Researcher: The target is a STAS domain-containing protein from Rheinheimera: MSVQITPKADFLVVEFGHDLTIFTVRDCYEALKKLTSMTMEKVILDLSAVNDFDSSGVQLVLWVMQHHKDKNFTLTHSENPAVSRVFQLYSLDFTSDAAAI

The starting antibody Fv, numbered sequentially along each chain, is: VH: EVQLQESGPSLVKPSQTLSLTCSVTGDDVANGDWSWIRKFPGNKLEYMGYIEILGETYYHPSLKSRISITRDTSKNQYYLQLNSVTTEDTATYYCASENGDVWGAGTTVTVSS VL: DIVLTQSPATLSVTPGDSVSLSCRASQSIDEELHWYQQKSHESPRLLIKYASQRLSGIPSRFSGSGSGTDFTLSINSVETEDFGMYFCQQVKELPYTFGGGTKLEIK

Modeller: All structures and binding effects here are predictions from modelled interfaces, not measurements.

Researcher: What does heavy-chain I53L do?

Modeller: It is predicted to bind far worse than the starting design, which remains the reference. The isoleucine, in CDR-H2, rests against target Y29 and W63, and its backbone hydrogen-bonds to target Q59. The mutant has no reliable pose. Since both side chains are equally large, shape may be what matters here.

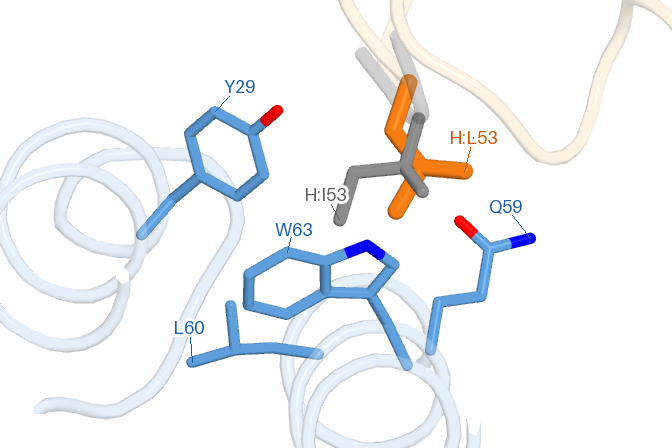
Heavy-chain I53L is shown with the old side chain gray, the new one orange, and target Y29, Q59, L60 and W63 blue. Only one of the repeated predictions is pictured each time, with dashes for its possible hydrogen bonds; the discussion ignores those that don't recur across predictions.

Researcher: And heavy-chain N31D, in CDR-H1?

Modeller: The modelled interaction gets much weaker. The asparagine lies against target L62, whereas the aspartate mutant cannot be placed with confidence. A plausible cost is bringing a charge up against a hydrophobic side chain.

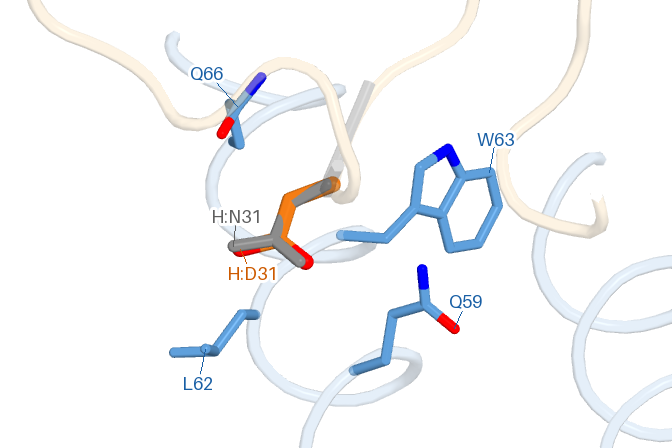
Heavy-chain N31D is overlaid on the reference pose beside target Q59, L62, W63 and Q66.

Researcher: How about heavy-chain D27E, in the same loop?

Modeller: Predicted binding is worse. The aspartate forms a salt bridge with target K69, and both touches and hydrogen-bonds to target Q66. Glutamate keeps only the packing, and the backbone bond from heavy-chain D28 to target Q66 also goes. The charge is unchanged, so the extra length probably misaligns these polar contacts.

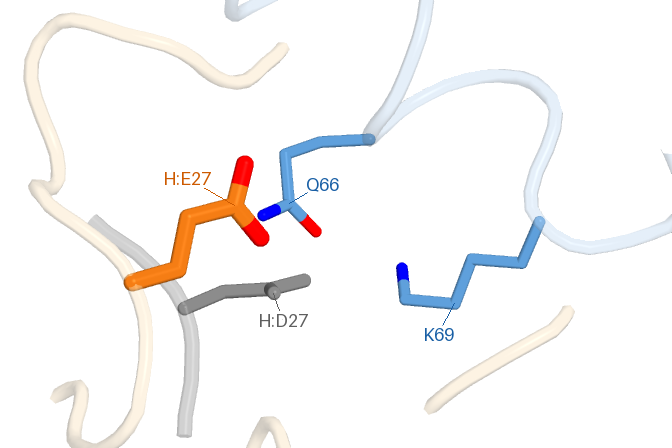
Heavy-chain D27E appears with target Q66 and K69.

Researcher: What happens with light-chain Q53L?

Modeller: This mutant is predicted to bind worse. The glutamine, in CDR-L2, hydrogen-bonds to the backbone of target S37 and leans on target T39. A leucine side chain cannot make that bond, and it finds no lasting contact in exchange.

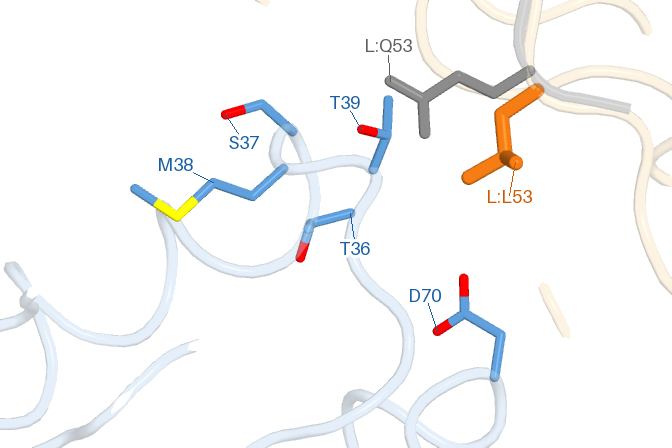
Light-chain Q53L is drawn with target T36, S37, M38, T39 and D70.

Researcher: And heavy-chain E98L, in CDR-H3?

Modeller: Binding is predicted to be far worse. The glutamate only grazes target K33 and H67, and the mutant's pose is uncertain. Such slight contacts don't explain so large a loss.

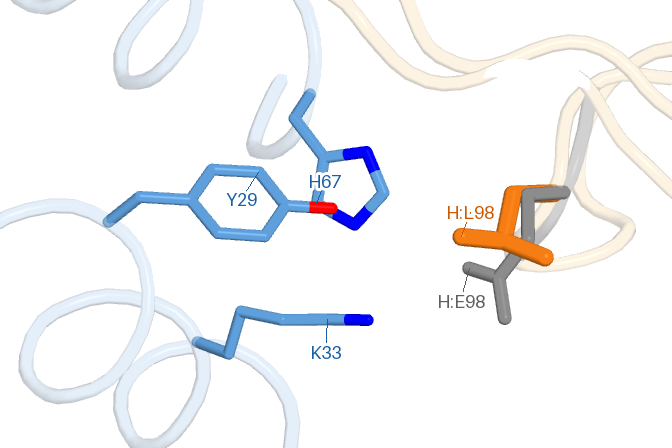
Heavy-chain E98L is laid onto the reference pose near target Y29, K33 and H67.

Researcher: What about heavy-chain I53V?

Modeller: The modelled interaction becomes far weaker. Valine keeps isoleucine's branching but is one carbon smaller, so it may not fill the space against target Y29 and W63. With no dependable pose for the mutant, that remains an inference.

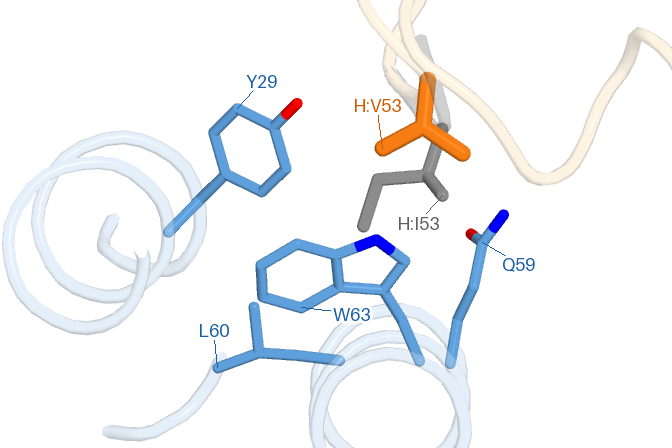
Heavy-chain I53V is shown among target Y29, Q59, L60 and W63.

Researcher: Next door in CDR-H2, how does heavy-chain L54W fare?

Modeller: It is predicted to bind worse. Leucine sits against target V25 and R26. Tryptophan keeps both, reaches target Y29 and L60, and hydrogen-bonds to target Q59. Meanwhile heavy-chain E52 meets target Y29 and comes near the like charge of target E30. The added contacts bring no net benefit, perhaps because the bulky ring strains the loop's fit.

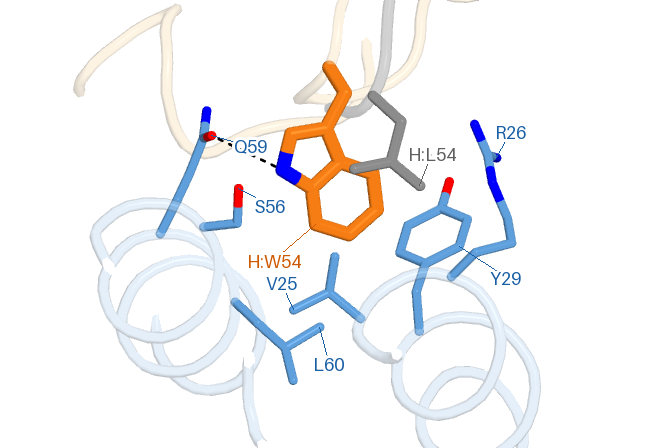
Heavy-chain L54W appears with target V25, R26, Y29, S56, Q59 and L60.

Researcher: And heavy-chain I53F?

Modeller: The modelled interaction gets stronger, and this mutant becomes the reference. Phenylalanine keeps the contacts with target Y29 and W63 and adds packing against target Q59 and L60, though the backbone bond to Q59 goes. Heavy-chain N31 now touches target Q66, while heavy-chain D27 loses its hydrogen bond there. Heavy-chain E52 again meets target Y29 and nears E30. Broader packing across these helical residues may outweigh the polar costs.

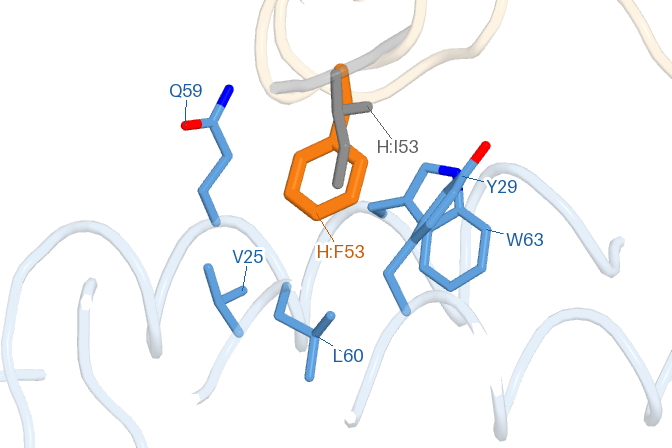
Heavy-chain I53F is drawn with target V25, Y29, Q59, L60 and W63.

Researcher: What does light-chain Y50R do?

Modeller: It is predicted to bind much worse than the new reference. This CDR-L2 tyrosine lies against target T36 and S37 and hydrogen-bonds to T36. The mutant yields no trustworthy pose; a flexible, charged arginine is probably a poor substitute for a flat ring over these small residues.

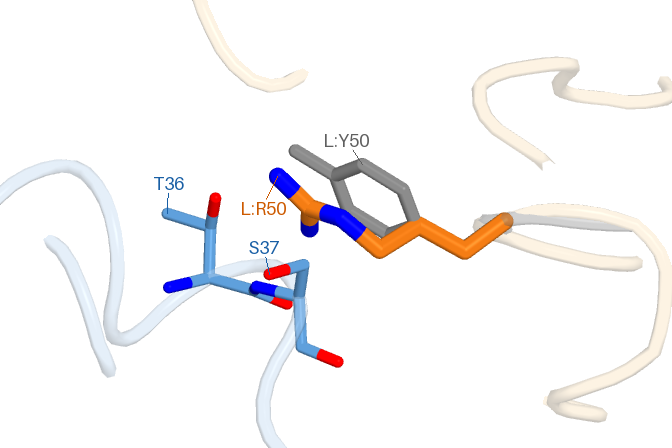
Light-chain Y50R is overlaid on the reference pose beside target T36 and S37.

Researcher: How about heavy-chain E56M, in CDR-H2?

Modeller: The modelled interaction weakens sharply. The glutamate only brushes target R26, and the mutant cannot be positioned reliably. Losing a negative charge near that arginine could matter, but the contacts alone don't account for the drop.

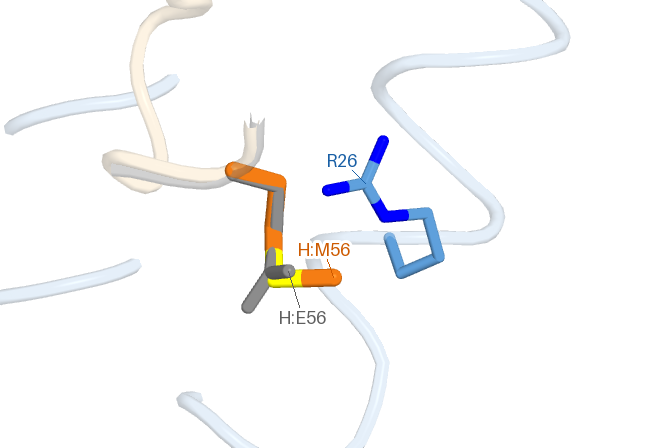
Heavy-chain E56M is superimposed on the reference pose near target R26.

Researcher: And heavy-chain D33E, in CDR-H1?

Modeller: That mutant is predicted to bind far worse. In the reference, the aspartate hydrogen-bonds to target Y29 and W63 and nestles against both rings and target H67. Glutamate gives no convincing pose, which suggests that this snug site has little room for an extra carbon.

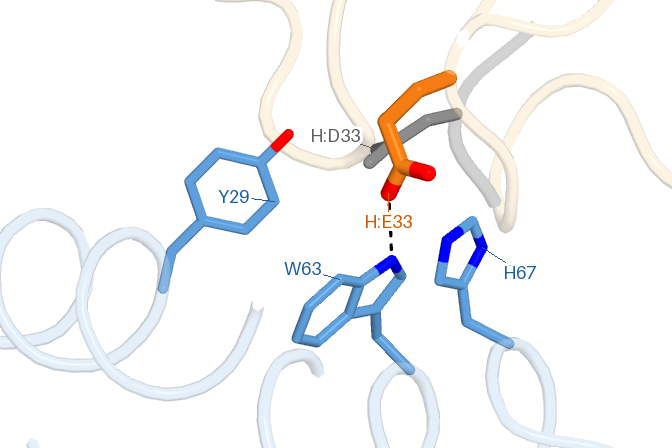
Heavy-chain D33E is shown with target Y29, W63 and H67.

Researcher: What happens with heavy-chain N31L?

Modeller: It is predicted to bind better, so it joins heavy-chain I53F in the reference. Asparagine touches target L62 and Q66; leucine lies against target Q59 and L62 and makes a backbone hydrogen bond to Q66. Heavy-chain L54 also reaches target Y29. In exchange, heavy-chain A30 loses its backbone bond to target Q59, and heavy-chain D33 loses its bond and packing with target W63. A nonpolar side chain seems to suit target L62, consistent with aspartate's poor showing.

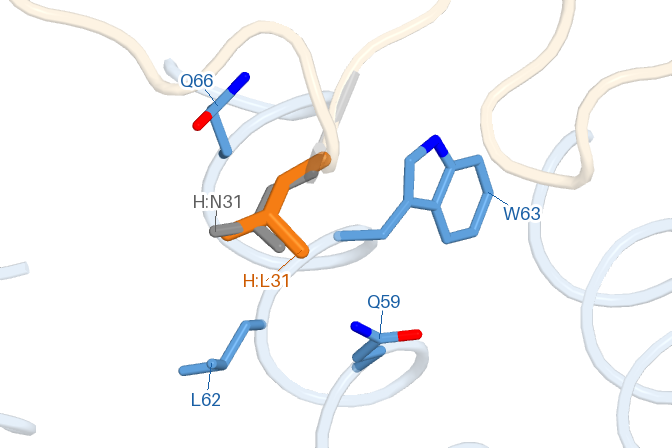
Heavy-chain N31L appears beside target Q59, L62, W63 and Q66.

Researcher: And heavy-chain W34S?

Modeller: The modelled interaction gets weaker. This CDR-H1 tryptophan hardly reaches target Q66, and serine makes no stable target contact, although heavy-chain D33 regains its bond to target W63. The contacts don't explain the loss; the large ring may support the loop from within the antibody.

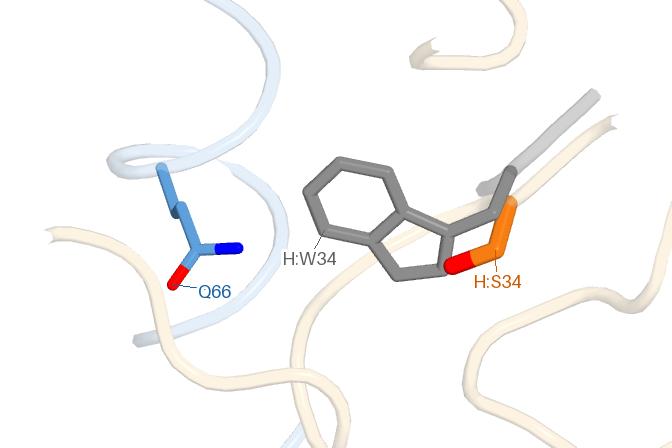
Heavy-chain W34S is drawn with target Q66.

Researcher: How does heavy-chain L31T compare with the reference?

Modeller: It is predicted to bind worse. Threonine still touches target L62, trades packing against target Q59 for W63, and hydrogen-bonds to target Q66. Heavy-chain D33 recovers its bond and packing with target W63. Even so, the smaller, more polar residue probably covers this patch less well than leucine.

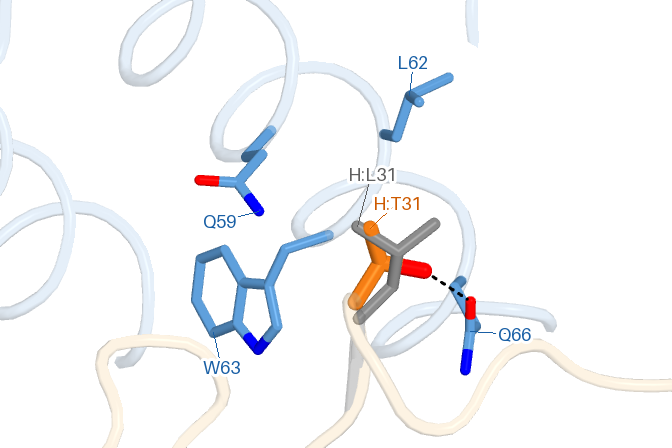
Heavy-chain L31T is shown with target Q59, L62, W63 and Q66.

Researcher: What about heavy-chain W34T?

Modeller: Predicted binding is far worse. Tryptophan's marginal contact with target Q66 gives way to nothing steady. Heavy-chain A30 and D33 recover their contacts with target Q59 and W63, respectively, heavy-chain E52 is no longer near target E30, and heavy-chain L54 loses target Y29. Most of that looks harmless or helpful, so I again suspect a structural role for the tryptophan.

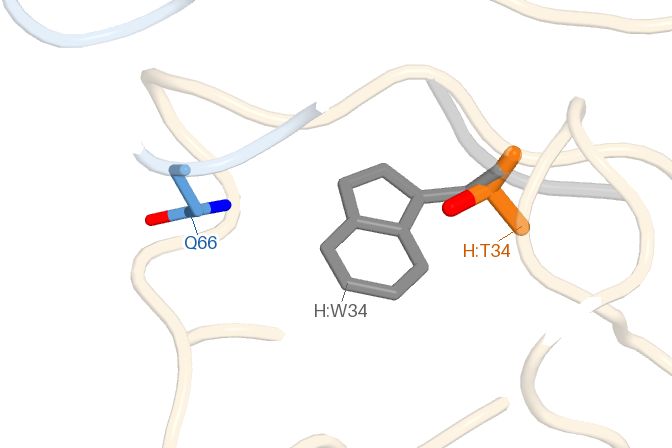
Heavy-chain W34T appears with target Q66.

Researcher: And heavy-chain F53L?

Modeller: The modelled interaction is essentially unchanged, and the reference keeps phenylalanine. Leucine touches the same target residues: Y29, Q59, L60 and W63. Heavy-chain E52 and L54 lose contact with target Y29, but the like-charge pairing with target E30 disappears and heavy-chain D33 bonds to target W63 again, so the effects may cancel. Leucine here fares very badly in the starting design, which suggests that its fit depends on heavy-chain position 31, the only other difference.

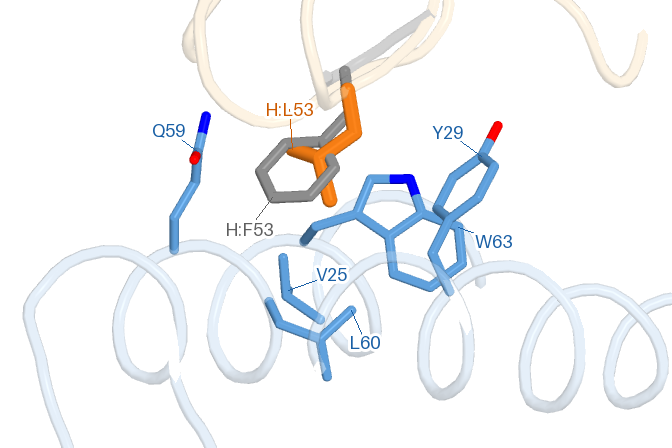
Heavy-chain F53L is drawn among target V25, Y29, Q59, L60 and W63.

Researcher: What does heavy-chain L54V do?

Modeller: It weakens the modelled interaction. Leucine spans target V25, R26 and Y29, while valine just skims R26. New hydrogen bonds from heavy-chain D33 to target W63 and from heavy-chain E52 to target Y29 apparently don't make up for the shorter reach.

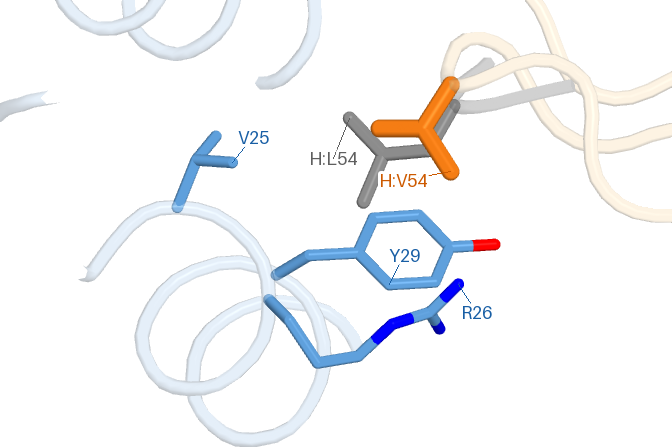
Heavy-chain L54V is shown beside target V25, R26 and Y29.

Researcher: And heavy-chain D33N?

Modeller: This mutant is predicted to bind much worse. Asparagine keeps the hydrogen bond to target Y29 but loses the packing against target Y29 and H67. Light-chain K49 loses its bond to the backbone of target T36, while heavy-chain A30 and E52 gain bonds to target Q59 and Y29, respectively. Taken with the glutamate result, this suggests that both charge and length matter.

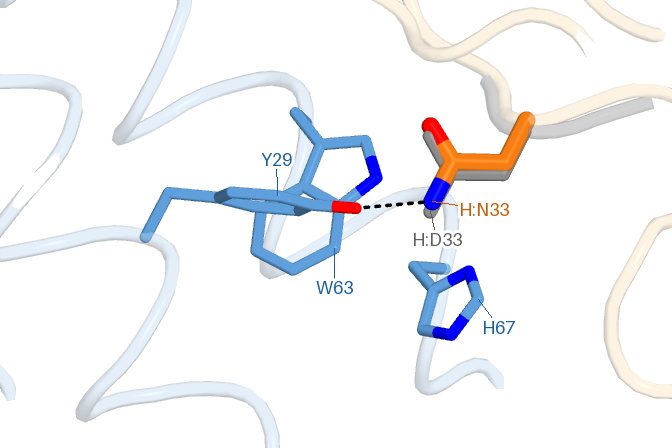
Heavy-chain D33N appears with target Y29, W63 and H67.

Researcher: Which design comes out best overall?

Modeller: The one carrying heavy-chain I53F and N31L, which has a confidently modelled interface and is predicted to bind far better than the start: VH: EVQLQESGPSLVKPSQTLSLTCSVTGDDVALGDWSWIRKFPGNKLEYMGYIEFLGETYYHPSLKSRISITRDTSKNQYYLQLNSVTTEDTATYYCASENGDVWGAGTTVTVSS VL: DIVLTQSPATLSVTPGDSVSLSCRASQSIDEELHWYQQKSHESPRLLIKYASQRLSGIPSRFSGSGSGTDFTLSINSVETEDFGMYFCQQVKELPYTFGGGTKLEIK

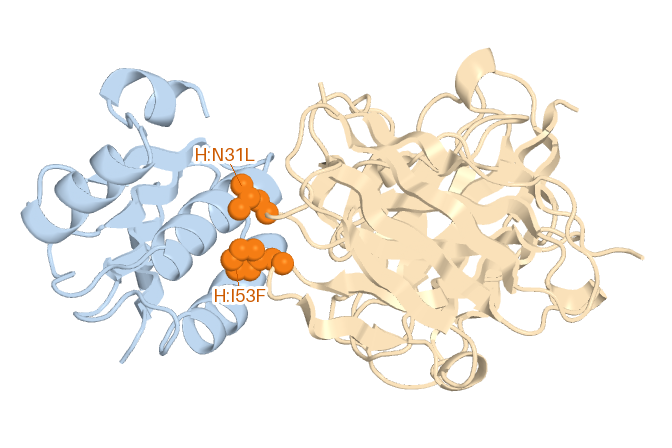
The final complex is shown with the target pale blue, the binder pale orange, and heavy-chain N31L and I53F as orange spheres.

Researcher: What does this target want from a binder?

Modeller: The predictions favor well-fitted hydrophobic side chains against its helices. On the heavy chain, that means leucine at 31 for target Q59 and L62, phenylalanine at 53 for target Y29, Q59, L60 and W63, and leucine at 54 for target V25, R26 and Y29. Leucine also serves at heavy-chain 53 once 31 is leucine.

Around that core, they favor precise polar partners: short aspartates at heavy-chain 27 and 33, facing target K69 and Y29, and light-chain Y50 and Q53, hydrogen-bonding to target T36 and S37.

They argue against lengthening either aspartate, neutralizing heavy-chain D33, putting a charged or small polar residue at heavy-chain 31, shrinking heavy-chain 53 or 54 to valine, or enlarging the latter to tryptophan. Heavy-chain W34, E56 and E98 are also best kept: they scarcely meet the target, yet every replacement tried is predicted to bind worse.